# Side-chain swaps in a nanobody against an archaeal ArsR family regulator

Target, an ArsR family transcriptional regulator from Archaea: MSGGEILSTLLASEVRGDLLILFHKNPGLIDTVDGIARRIGRTTITVISDLRELLQLGLLKQKRIGASEVVFLDRARDREILESVANHLKTVQIGVAK

Starting nanobody, numbered sequentially along the chain: QVQLQESGGGLVQAGGSLRLSCAGSGRSLNPYPIAWFRQAPGKEREFVSSIGAADDSTVYRDSVKGRFTIARDNAANAVYLQMNSLKPEDTAVYYCAAFDVLTIERYWGQGTQVTVSS

The two are predicted to dock like this:
């Protein structure tokens, strides 16, 4: 998936943007889906599909701690995604300048 | 940092057209992907369309493809949403947003009301 396609996917949902901002600003955050929803001022049902998209992209990971399932940022994958977007922007900017 | 102001909303009959404007101030919109969202009463805000920063690539929600067109005008420091063949289900407050992936920041406009009567 190209940097431009990643960018378009992340912009397709307000909730997805909220989640991206939350985890990027709080890279050590580990919380349940309910906890994450509360942090961005939403209900669990309104965030589930966007969390699944970010899990499918590999940006977020899921694990069990005790009886709870928690979600957290995959920092290596997040770095790879940001680098792909940055490289995309350099390529497009060089092309436009010509 | 960048400030956004929507305009161009109003009341229109089904089948009609409107052109929304997202004007930037304080800073150029050029480096930002811009997206339009809309929120109908009692519903969550939903994606409508987006335009990429430098390459002007466009994305549309399926229900508006072929009817809506997003375009950037850097000279006017604005992004436009041309809405044709409007339907009552297009009734909503329309918001533009600019998103800076490099700094992970998002900037919203104030919204403009679109009302489509049958």

All structures and binding effects here are computed estimates that only experiments could confirm.

## Mutant 1: A54S and R106H

The binder's Ala54, in CDR2, rests against target Val92. Its Arg106, in CDR3, forms a salt bridge with target Asp18, hydrogen-bonds to the Glu14 backbone and lies against Gly17 and Ile21.

With these swaps included, the binder is predicted to fall far behind the starting design, which remains the incumbent. No reliable pose emerges. Histidine is shorter than arginine and mostly uncharged, so it may lose the salt bridge, although A54S could also contribute.

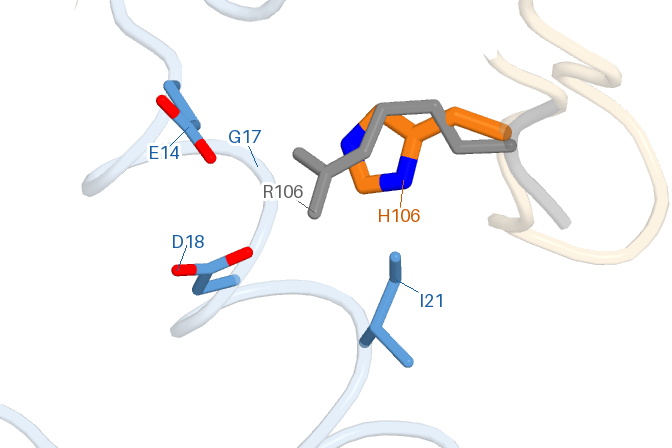
R106H laid onto the earlier pose near target Glu14, Gly17, Asp18 and Ile21, with the old side chain gray, the new one orange and target residues blue. These views use one predicted model apiece and draw its polar contacts as dashes; the text counts only contacts that most of the models share.

## Mutant 2: E105Q

Glu105 in CDR3 only grazes target Lys25.

For this variant, predicted affinity holds steady, and the incumbent stays. Gln105 grazes the same lysine, suggesting that the negative charge adds little.

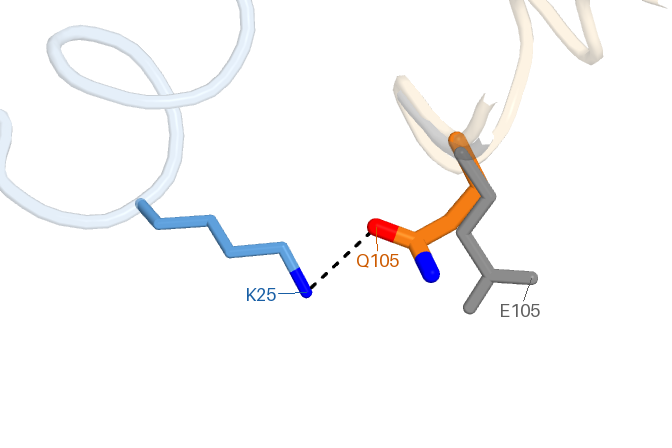
E105Q beside target Lys25.

## Mutant 3: F99L and E105Q

Phe99 in CDR3 packs against target Leu11 and Leu20, while the binder's Glu105 brushes target Lys25.

This variant has much lower predicted affinity than the incumbent and no dependable pose. Because E105Q alone is neutral, F99L is the likely cause. Leucine is hydrophobic too, but may not cover this patch as a flat ring does.

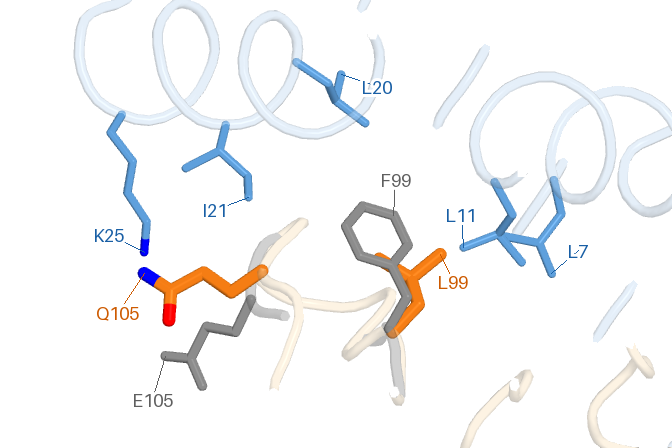
F99L and E105Q laid onto the earlier pose, with target Leu7, Leu11, Leu20, Ile21 and Lys25.

## Mutant 4: P33I

Pro33 in CDR1 sits against target Leu7 and Leu11.

Under this swap, the modelled interaction is disfavoured, and the incumbent stands. The pose is too uncertain for contacts to explain why. Replacing proline changes both bulk and backbone freedom, and either might matter in this setting.

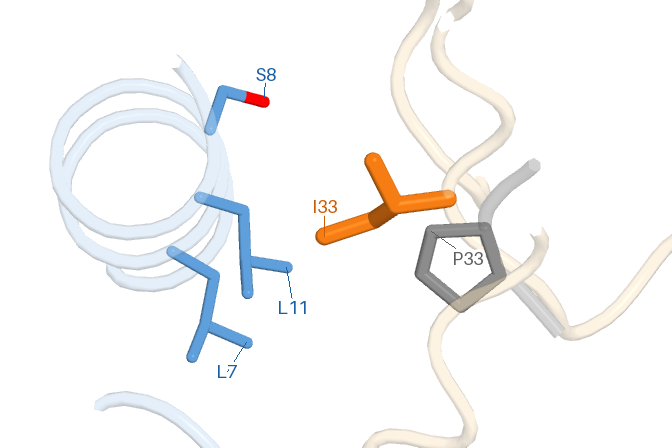
P33I near target Leu7, Ser8 and Leu11.

## Mutant 5: F99Y and R106D

The binder's Phe99 covers target Leu11 and Leu20, and its Arg106 pairs with target Asp18.

Evaluated together, these swaps badly hurt predicted binding and are dropped. No trustworthy pose results. Aspartate would plausibly be repelled by target Glu14 and Asp18, while tyrosine brings a hydroxyl to a nonpolar patch. Their effects cannot be separated.

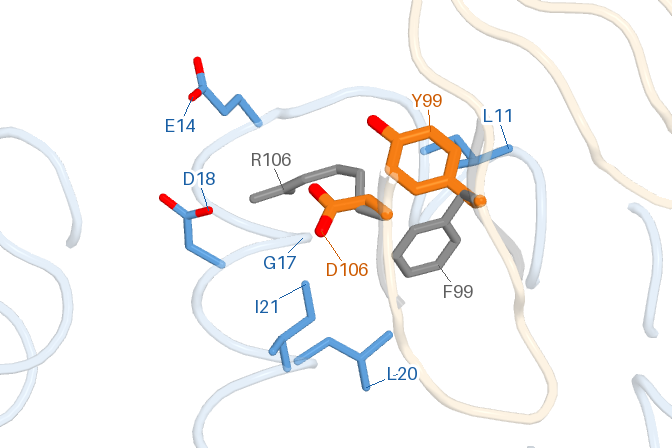
R106D and F99Y laid onto the earlier pose, with target Leu11, Glu14, Gly17, Asp18, Leu20 and Ile21.

## Mutant 6: T103P

Thr103 in CDR3 makes only glancing contact with target Lys25.

With T103P, the binder is expected to track the incumbent closely, without replacing it. Pro103 has no lasting target contact, and the binder's Val101 loses target Leu7. The loop appears to tolerate proline here.

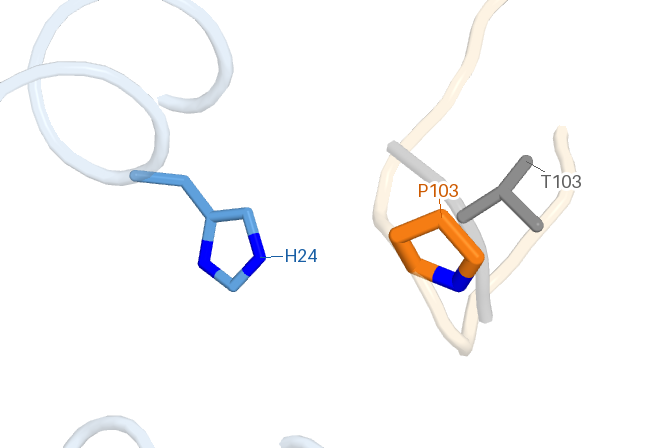
T103P near target His24.

## Mutant 7: A54W and T103D

The binder's Ala54 touches target Val92, and its Thr103 skims target Lys25.

For this pair, predicted affinity declines, so neither swap is kept. The pose is unresolved. Tryptophan may crowd a spot that fits alanine, or the new charge may unsettle CDR3.

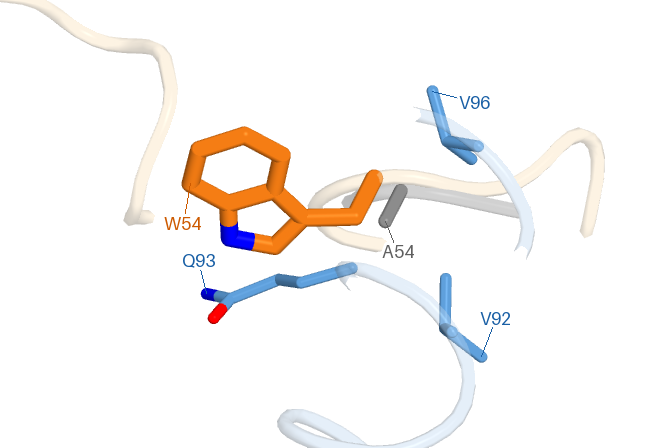
A54W near target Val92, Gln93 and Val96.

## Mutant 8: G52L

Gly52 in CDR2 has no side chain and no stable contact with the target.

Variant G52L has much higher predicted affinity and becomes the incumbent. Leu52 packs against target Gly4 and Leu7. It probably fills empty space beside this helix, burying nonpolar surface that glycine cannot reach.

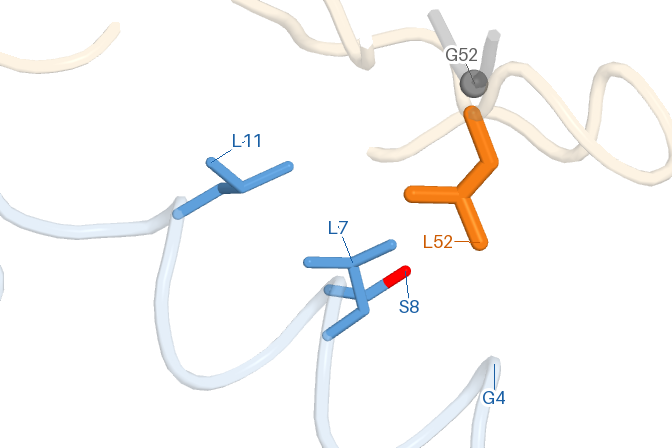
G52L with target Gly4, Leu7, Ser8 and Leu11.

## Mutant 9: L52I and R106M

The binder's new Leu52 meets target Gly4 and Leu7, while its Arg106 still holds target Glu14 and Asp18.

Under these swaps, the computed interaction is strongly disfavoured, and the G52L design stays. No credible pose is found. Methionine is long but cannot form a salt bridge, and isoleucine branches closer to the backbone than leucine. Either could be costly.

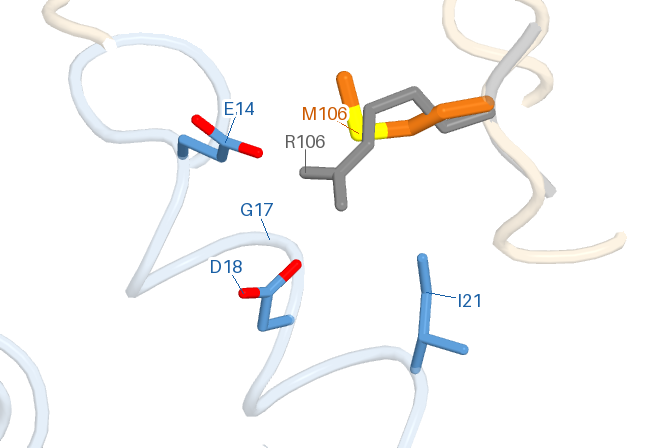
R106M laid onto the earlier pose, with target Glu14, Gly17, Asp18 and Ile21.

## Mutant 10: L102F and R106H

Leu102 in CDR3 touches target Ala86 and Leu89 in the starting design, but has no firm contact in the incumbent. The binder's Arg106 retains its bridge to target Asp18.

Tested together, the swaps sharply weaken predicted binding and are discarded, with the pose uncertain. Every mutant lacking Arg106 has fared this badly, which implicates its loss, although each carries a second swap.

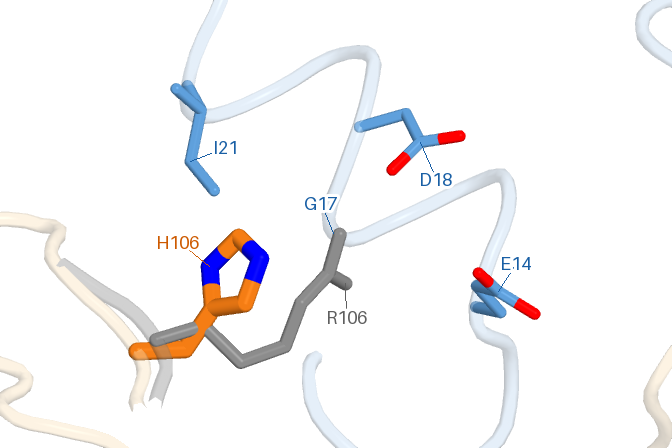
R106H laid onto the earlier pose, with target Glu14, Gly17, Asp18 and Ile21.

## Mutant 11: S57Y and F99Y

Ser57 in CDR2 makes no sustained target contact. The binder's Phe99 spans target Leu11 and Leu20.

With both tyrosines included, the binder is predicted to underperform the incumbent, which stays. Tyr57 merely brushes target Ser8, and Tyr99 keeps Leu11 but loses Leu20. The hydroxyl may displace the ring at position 99, though S57Y cannot be excluded.

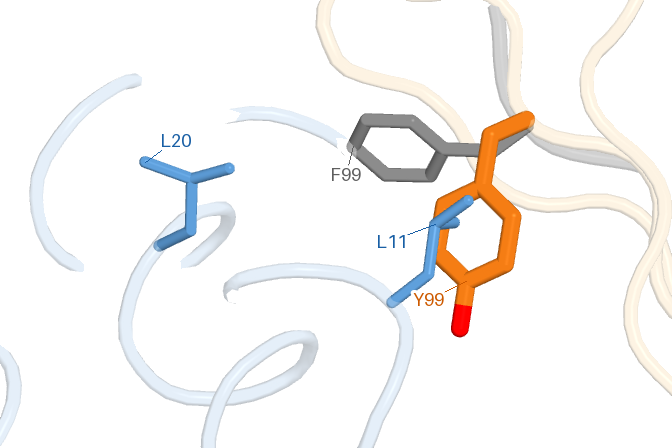
F99Y with target Leu11 and Leu20.

## Mutant 12: P31N and P33I

In CDR1, Pro31 grazes target Gln93, and Pro33 lies against target Leu7 and Leu11.

For this variant, predicted affinity improves, and both swaps join G52L in the incumbent. Asn31 lightly touches target Leu89 and Gln93, while Ile33 packs against Leu7 and Ser8. The binder's Asp55 gains a hydrogen bond to target His88, and its Phe99 and Leu102 pick up Ile21 and Leu89 respectively. In exchange, binder Arg45, Phe47 and Leu52 lose their respective packing against target Glu14, Leu11 and Leu7.

P33I alone is unfavourable in the starting design, so its effect may depend on Asn31, Leu52 or both. Removing two prolines might let the loop settle differently.

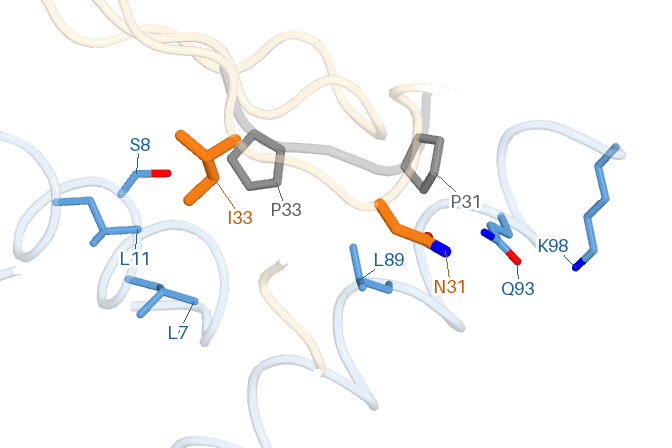
P33I and P31N with target Leu7, Ser8, Leu11, Leu89, Gln93 and Lys98.

## Mutant 13: T103I

The binder's Thr103 now just reaches target His24.

Variant T103I has far lower predicted affinity and is set aside. Ile103 finds no steady partner. The binder's Asp55 loses its hydrogen bond to target His88, and its Ile33 trades target Ser8 for Leu11, while its Arg45 and Leu52 regain packing. Since proline is tolerated at 103 in the starting design, the lost hydroxyl is an unconvincing explanation, and the contacts do not clearly account for so large a drop.

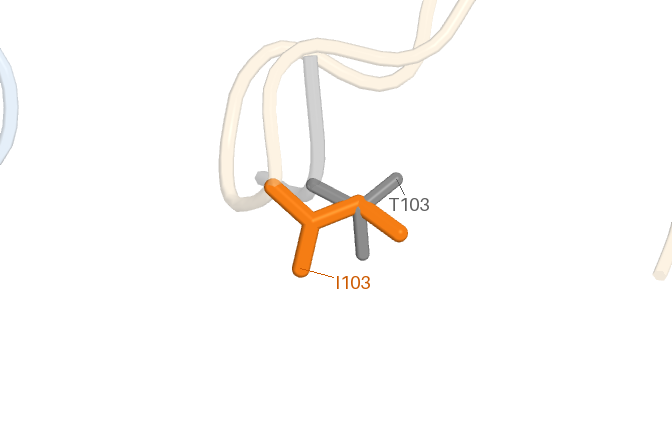
T103I, with no target residue close enough to be drawn.

## Mutant 14: S28L and E105Q

Ser28 in CDR1 has no regular target contact, and the binder's Glu105 skims target Lys25.

Under these swaps, the modelled interaction is essentially unaffected, so the incumbent remains. Neither new side chain engages the target, although framework Arg45 regains packing against target Glu14. Both positions seem peripheral.

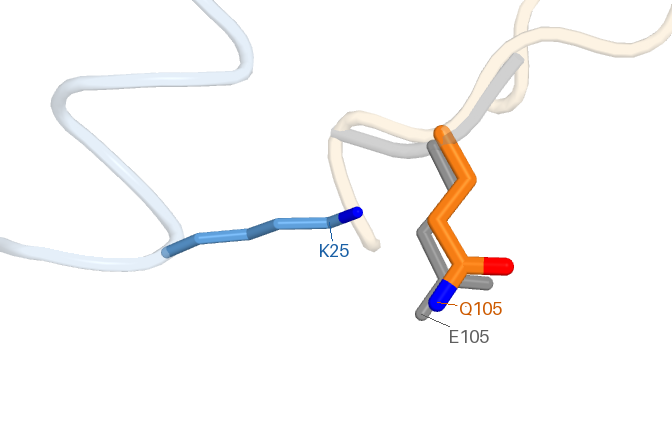
E105Q near target Lys25.

## Mutant 15: F99W

In the incumbent, Phe99 rests on target Leu11 and Ile21.

When evaluated, F99W hurts predicted binding and is not kept. Trp99 retains both contacts and adds target Gly17. The binder's Arg45 and Ala54 also gain packing, while its Ile33 moves from target Ser8 to Leu11. More contact need not mean a better fit: the larger ring may nudge its neighbours out of place.

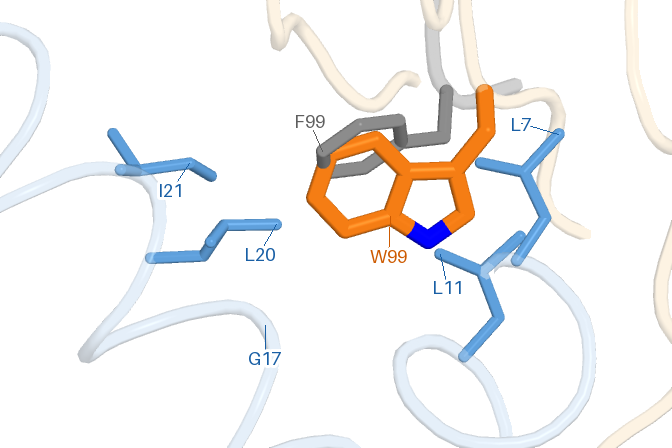
F99W with target Leu7, Leu11, Gly17, Leu20 and Ile21.

## Mutant 16: A54Y and I104M

The binder's Ala54 now only brushes target Leu89 and Val92. Ile104 in CDR3 nestles among target Leu20, Ile21, His24 and Leu82.

With these swaps, the binder is expected to trail far behind the incumbent, which stays. Tyr54 packs against target Leu89, Val92 and Gln93, hydrogen-bonding to the last. Met104, however, loses target Ile21 and Leu82, and the binder's Val101 and Ile33 lose Val85 and Ser8 respectively. Unbranched methionine may fill the pocket poorly, or tyrosine's bulk may disturb the fit.

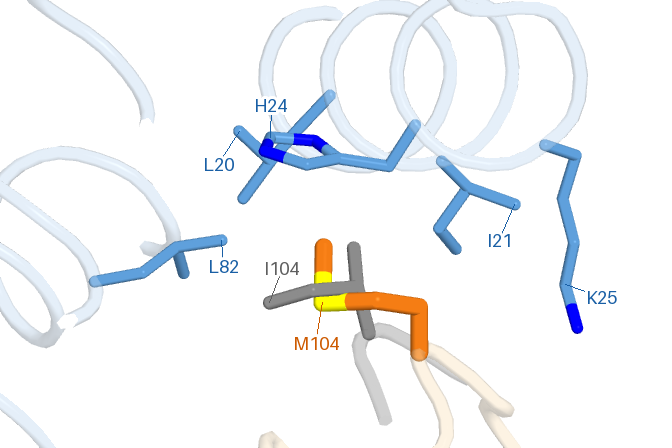
I104M with target Leu20, Ile21, His24, Lys25 and Leu82.

## Mutant 17: D55E and L102R

Asp55 in CDR2 hydrogen-bonds to target His88 and touches Val92. The binder's Leu102 packs against target Ala86 and Leu89.

For this pair, predicted affinity falls steeply, and the incumbent holds. The pose shifts, and neither new residue keeps a stable contact. Glutamate may be too long for the hydrogen bond, and arginine puts charge against a nonpolar surface. Either could move the binder.

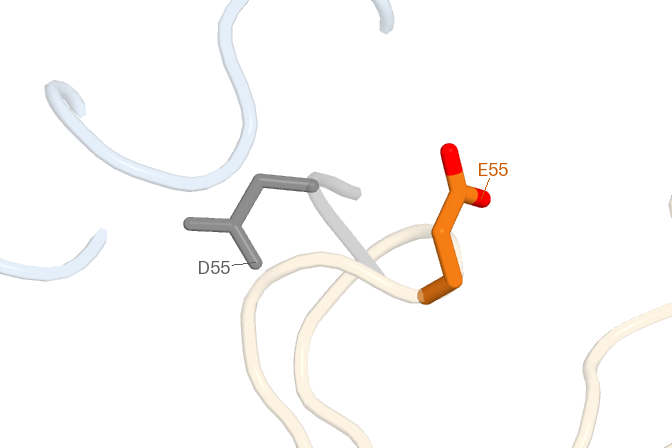
D55E with the old binder laid onto the new pose and no target residue close enough to be drawn.

## The resulting design

The best design overall is mutant 12, carrying P31N, P33I and G52L: QVQLQESGGGLVQAGGSLRLSCAGSGRSLNNYIIAWFRQAPGKEREFVSSILAADDSTVYRDSVKGRFTIARDNAANAVYLQMNSLKPEDTAVYYCAAFDVLTIERYWGQGTQVTVSS

It is predicted to bind far better than the starting nanobody, although its modelled interface is only moderately certain.

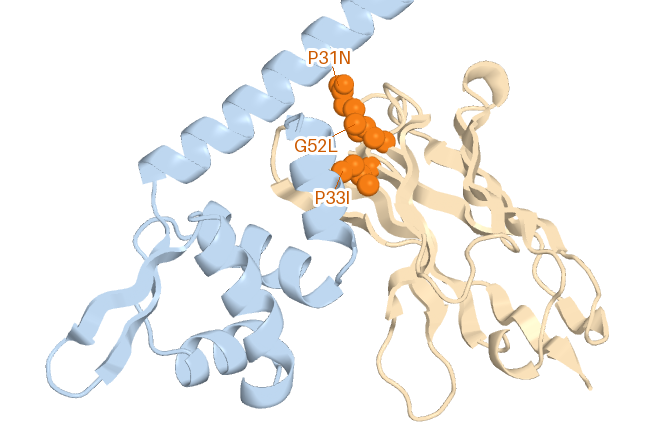
The whole final complex, with the target pale blue, the binder pale orange and side chains that differ from the start as orange spheres.

## What this target wants from a binder

The predictions favour a closely fitted hydrophobic CDR3. That means Phe99 against target Leu11 and Ile21, Val101 against Leu7 and Val85, Leu102 against Ala86 and Leu89, and branched Ile104 among Leu20, Ile21, His24 and Leu82. They also favour positive charge at the target's acidic patch, where binder Arg106 pairs with Asp18 and framework Arg45 with Glu14. Framework Phe37 and Trp108 pack against that glutamate too.

In CDR2, leucine at 52 gives the one large predicted gain from a single swap, although its packing loosens in the final design. Short Asp55 suits target His88. In CDR1, Ile33 is favoured alongside Asn31 and Leu52.

The predictions argue against resizing binder Phe99 or placing isoleucine at 103. With less certainty, because the swaps come in pairs, they also discourage replacing Arg106 or Ile104, lengthening Asp55, charging position 102 or putting a large ring at 54. The swaps tried at binder positions 28 and 105 make little predicted difference.